Client: The target is a tail terminator from a marine sediment metagenome: MSTLNGEVADPVGVIVAHLLSLSDLEAKVDKRIYGGALPPGSANFDSAVVIRLAGGLPDLYQEVITYPRFELRCYGLTDEKAGEIYWLVYRLLNGKLNIIANDGLIKSIWINSGGTTLYDNTVNRPFHLGFLQAIMQTEKLSA
The starting nanobody, numbered sequentially along its chain: EVQLVESGGGLVQAGGSLRLSCVASGITFSLYYMAWYRQPPGNERDWVATIYGKDTFYADSVKGRFTVSRDNAKNTLYLQMNSLEPEDTATYYCWDDYRAIWGQGTLVTVSS

Predicted structure:
Amino acid sequence: MSTLNGEVADPVGVIVAHLLSLSDLEAKVDKRIYGGALPPGSANFDSAVVIRLAGGLPDLYQEVITYPRFELRCYGLTDEKAGEIYWLVYRLLNGKLNIIANDGLIKSIWINSGGTTLYDNTVNRPFHLGFLQAIMQTEKLSA
Amino acid sequence: EVQLVESGGGLVQAGGSLRLSCVASGITFSLYYMAWYRQPPGNERDWVATIYGKDTFYADSVKGRFTVSRDNAKNTLYLQMNSLEPEDTATYYCWDDYRAIWGQGTLVTVSS
């Protein structure tokens, strides 16, 4: 069910836009917060955050509200730095309510599994992997 | 139906410049990357440049000569190509990661 230009909010885009607004996170990863995947050519970084949809979307025929689940990857130069970024994201997102970003509304969001450190051979960086669960408004907010 | 339409290709002598445009018929989001790729005759499609927000990334073969930019108000992605070399001859494609779609391509021929 793709509604590319319609009234449906982009769940990943809402989370990414919100994270980009947070100065504590900007201090650690600058603007390197990406939806879906690391952009081609972006491998020369100290740290980055990637958010991608990992299921959880409900039946679109009925719902004013969706329940998306997201994969969170927090990259660093070392396992320890990746973990620091993960726990910062945890502190900034876990249990938060009524976040408005990118014309969308996150009613609530939480991190529902804590962190395995893995290694991404395509960029030669460790990352801390976690998962987000959100309750979100299906349609974009009116201006 | 969302489409990407590249334009600006053509024949140019080595050392010359071209500016490619890619116009999206729907909304593009600066929160997702867009990219230029190129396919030299008889070869695979190669990554050229990426833009994400204000960050830009370039393949080593084009660094310093090519500049990618976007105008979100016009839903347009640009590639400024300077100091062109015969090796830059290719069909250039625009990629929109938000929709995972390609443009139709625009041919660039650089004569020696």

Consultant: All structures and outcomes here are computed, and none has been checked by experiment.

Client: What is your verdict on the binder mutation T50→W?

Consultant: Unfavourable; predicted binding drops sharply. In CDR2, T50 rests against target P40 and hydrogen-bonds to its backbone. Tryptophan lacks that hydroxyl and is probably too bulky, leaving no reliable pose.

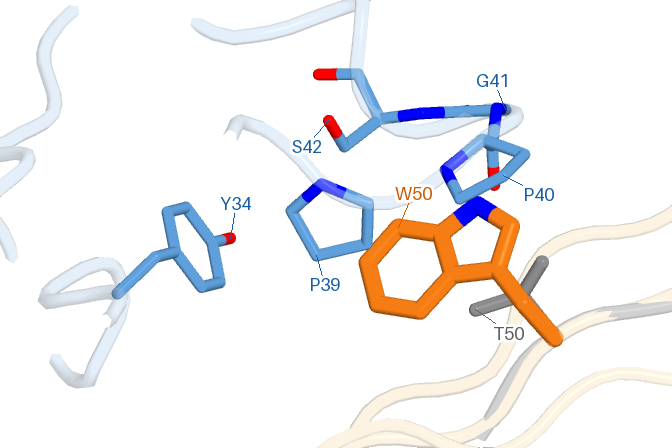
T50→W overlaid on the earlier pose near target P39, P40 and G41, with the old side chain gray, the new orange and target residues blue. In every panel, a dashed line is a polar contact in that particular model; the description keeps to bonds found in a majority of the models.

Client: Does pairing L31→F with Y98→K weaken the interaction?

Consultant: No, the modelled interaction tightens. In CDR1, L31 touches target helix residues G13 and A17. Phenylalanine also reaches V16, L20 and N102, and its backbone hydrogen-bonds to target G35. In CDR3, K98 adds a salt bridge to target D10, which tyrosine merely leans on. Either mutation could be responsible, and both enter the running best.

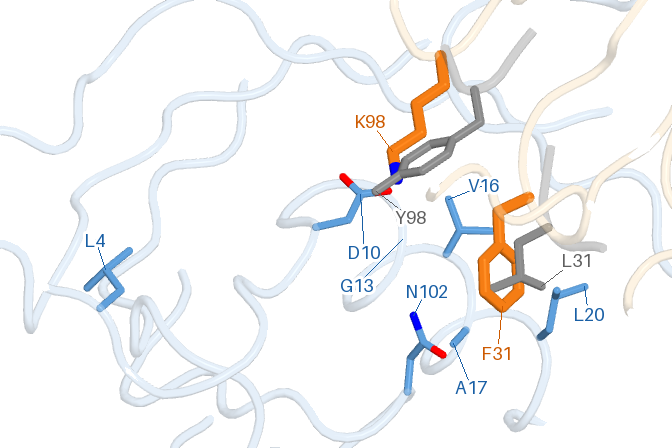
L31→F and Y98→K with target D10, G13, V16, A17, L20 and N102.

Client: With Y52→E and D97→Y, how would the binder fare?

Consultant: Likely far worse than the running best, with no dependable pose. Y52 in CDR2 hydrogen-bonds to the backbone of target I33 and lies against Y34 and P39, while D97 in CDR3 only grazes target G35 to A37. Losing one ring or crowding in the other could explain it.

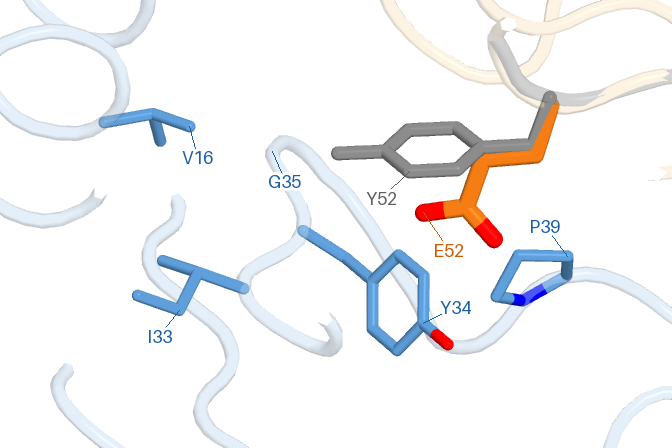
Y52→E overlaid on the earlier pose near target I33, Y34 and P39.

Client: Would F57→V help or hurt?

Consultant: Hurt badly, the prediction says, and no convincing pose emerges. F57 in CDR2 covers target loop residues G41 and S42. Valine is hydrophobic too, but presumably too short to replace that flat face.

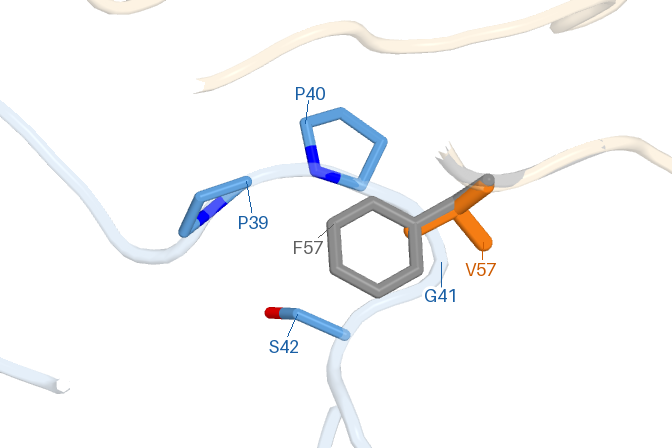
F57→V overlaid on the earlier pose near target G41 and S42.

Client: What does D97→Q do to target engagement?

Consultant: Probably little. The longer, neutral glutamine turns a glancing contact into a hydrogen bond with the backbone of target G35, but binder Y32 loses touch with target G36. The effects may cancel, and D97 stays.

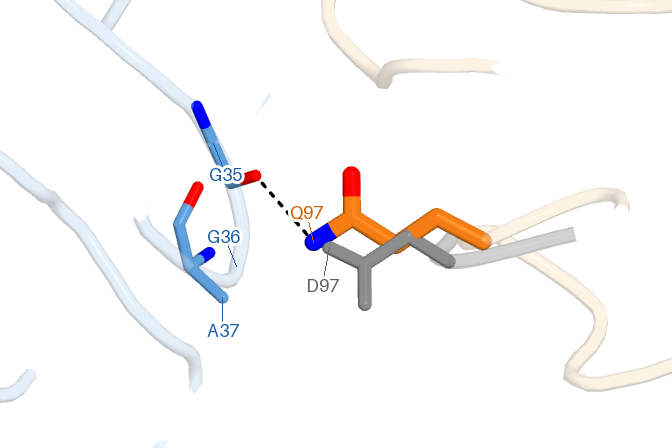
D97→Q beside target G35, G36 and A37.

Client: Is F29→Y tolerated without loss of affinity?

Consultant: Yes, and predicted affinity even improves. F29 in CDR1 has no lasting target contact, whereas tyrosine brushes target D10, and binder F31 slips off target N102. A hydroxyl may suit the acidic neighbour, though so faint a contact hardly explains the gain. Y29 joins the running best.

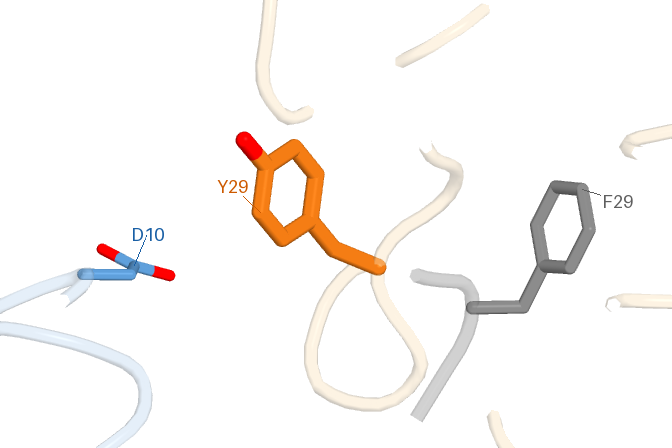
F29→Y beside target D10.

Client: With Y29 in place, what is your verdict on D97→Q?

Consultant: Strongly unfavourable in the prediction. Aspartate still skims target G35 to A37, but glutamine now yields no trustworthy pose. The contacts don't explain the difference, so a harmless mutation in one background cannot be assumed harmless in another.

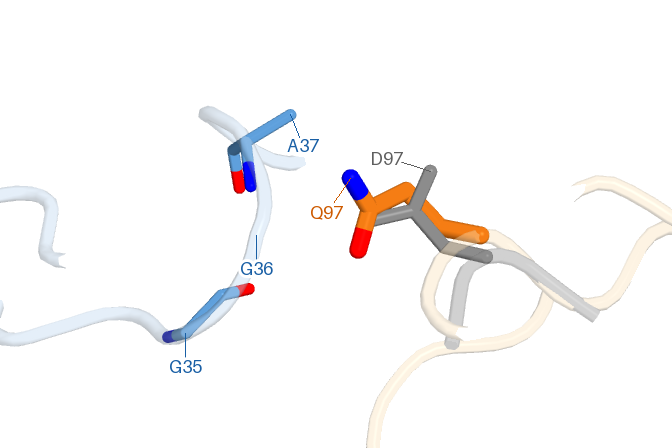
D97→Q overlaid on the earlier pose near target G35, G36 and A37.

Client: Does Y32→G weaken the interaction?

Consultant: Yes, the computed interaction is much weaker. Y32 in CDR1 hydrogen-bonds to target D10 and nestles against D10, V12, G35 and G36. Glycine keeps none of this. The binder's F31 also loses its backbone bond, and Y33 and T50 lose target L38 and P39 respectively, suggesting that Y32 seats its neighbours. Regaining the F31 contact with N102 and the K98 salt bridge does not compensate.

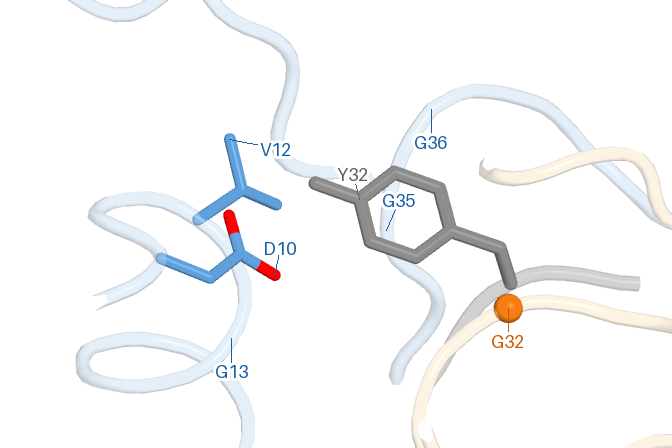
Y32→G with target D10, V12, G35 and G36.

Client: How would a binder carrying Y32→K compare with the running best?

Consultant: Likely far worse, with no credible pose. Lysine could in principle pair with target D10, but a flexible, charged chain probably cannot replace a ring lying against V12, G35 and G36.

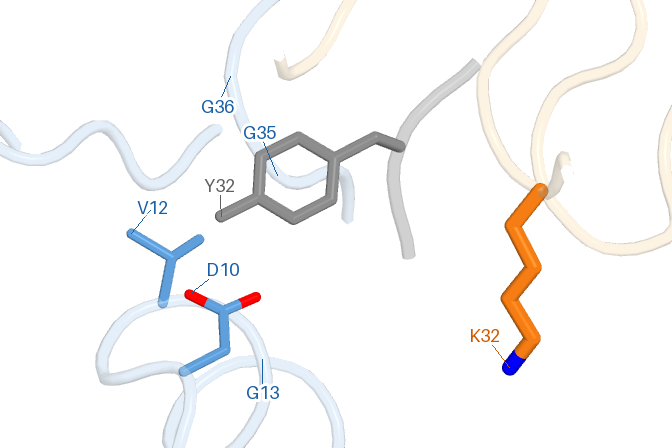
Y32→K overlaid on the earlier pose near target D10, V12, G35 and G36.

Client: Would T28→I with F31→L help or hurt?

Consultant: They are predicted to hurt considerably. Position 28 in CDR1 makes no stable contact either way. L31 keeps the backbone bond and target G13 but gives up V16, A17 and L20. That makes it the likelier cause, although this candidate does not separate the two.

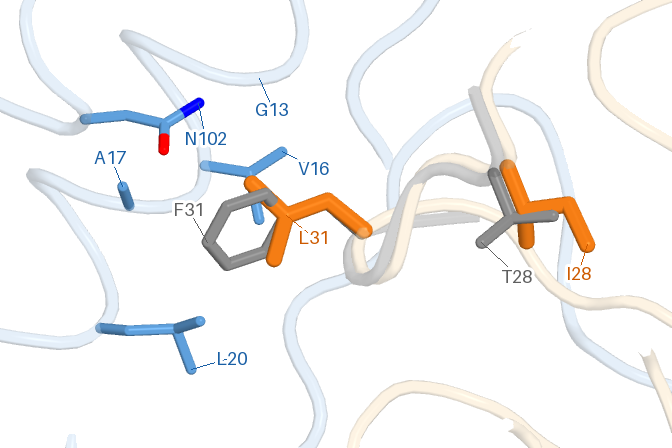
F31→L and T28→I with target G13, V16, A17 and L20.

Client: What do you predict for T28→I, S30→R, D97→N and A100→Q together?

Consultant: Probably stronger engagement. R30 in CDR1 just reaches target N102, which serine does not, and binder F31 recovers its own contact there. N97 sheds a charge while grazing target G35 to A37 as before. Positions 28 and 100 stay clear of the target. These small shifts single out no mutation, and all four pass into the running best.

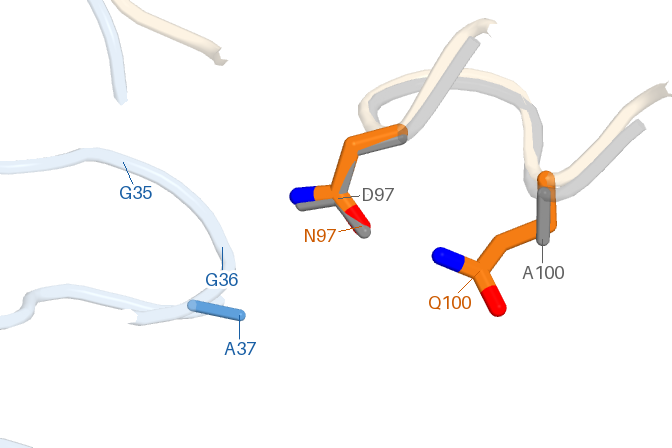
D97→N and A100→Q with target G35, G36 and A37.

Client: Are I27→Q, F31→T, Y33→D and Y52→L tolerated together?

Consultant: No, predicted affinity falls steeply and the pose becomes uncertain. I27 only brushes target E7, but the rest remove three rings: F31 from the target helix, Y33 from target L38 to P40, and Y52 from target Y34 and P39. Smaller or more polar replacements plausibly leave these surfaces uncovered, though blame cannot be apportioned.

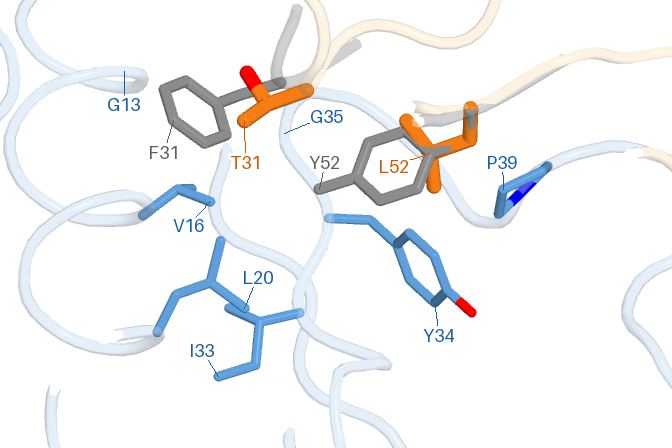
F31→T and Y52→L overlaid on the earlier pose near target V16, L20, Y34 and P39.

Client: What verdict would you give F31→M?

Consultant: Unfavourable; modelled binding goes down a long way. Methionine retains target G13, V16, A17 and the backbone bond to G35, but misses L20 and N102. Being hydrophobic is apparently not enough without the ring's breadth.

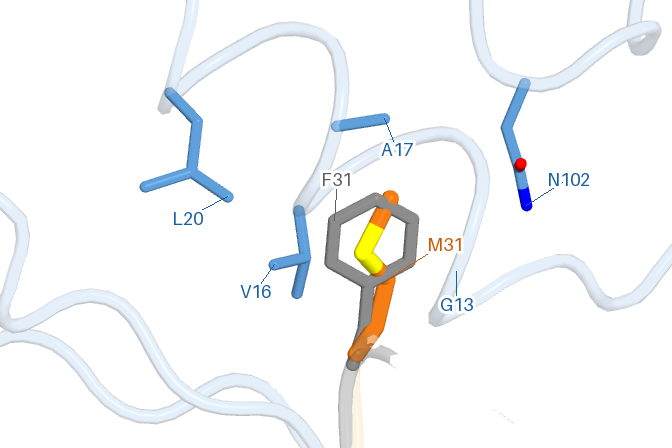
F31→M with target G13, V16, A17, L20 and N102.

Client: Does F31→L alone weaken the interaction?

Consultant: Yes, greatly, by prediction. Leucine touches target G13, V16 and A17 but loses L20, N102 and the backbone bond, while binder Y29 leaves target D10. Every modelled pose with leucine or methionine here misses L20, so reaching it may be what distinguishes phenylalanine.

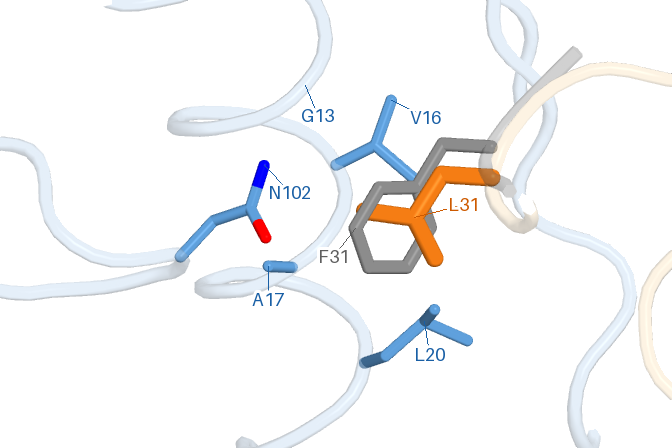
F31→L with target G13, V16, A17, L20 and N102.

Client: Were the binder to carry Y32→W, how would it fare?

Consultant: Likely worse than the running best, though less drastically than with glycine or lysine. Tryptophan still hydrogen-bonds to target D10 and covers V12, G35 and G36, but no longer sits snugly against D10. An aromatic donor seems to do much of the job, with tyrosine the closer fit.

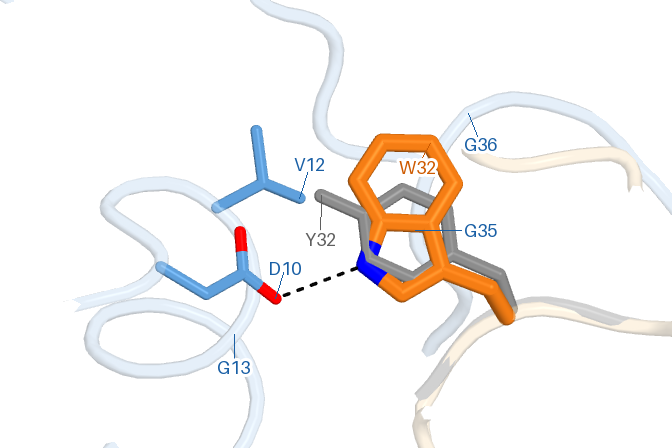
Y32→W with target D10, V12, G35 and G36.

Client: Which candidate is best overall, and what does this target want?

Consultant: The best carries T28→I, F29→Y, S30→R, L31→F, D97→N, Y98→K and A100→Q. Its modelled interface is confident and far better than the starting one: EVQLVESGGGLVQAGGSLRLSCVASGIIYRFYYMAWYRQPPGNERDWVATIYGKDTFYADSVKGRFTVSRDNAKNTLYLQMNSLEPEDTATYYCWDNKRQIWGQGTLVTVSS

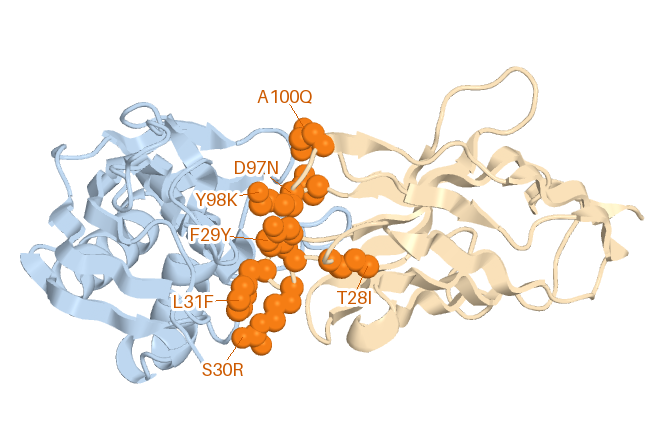
The final complex, with the target pale blue, the binder pale orange and side chains that differ from the start as orange spheres.

Consultant: The predictions favour aromatic side chains across the interface. In CDR1, that means F31 spanning the target helix from G13 to L20, Y32 bonding to target D10 while covering V12, G35 and G36, and Y29 beside D10.

Along the target's P39 to S42 loop, they favour a small hydroxyl-bearing T50 and a broad F57. Binder Y33, framework W47 and Y52 also line that loop, with Y52 bonding to the backbone of target I33, though none is tested alone. The K98 salt bridge does not persist in the final model, so its value is uncertain.

The predictions argue against leucine or methionine at binder position 31, glycine, lysine or tryptophan at 32, tryptophan at 50 and valine at 57. At 97, short aspartate or asparagine looks safer than glutamine.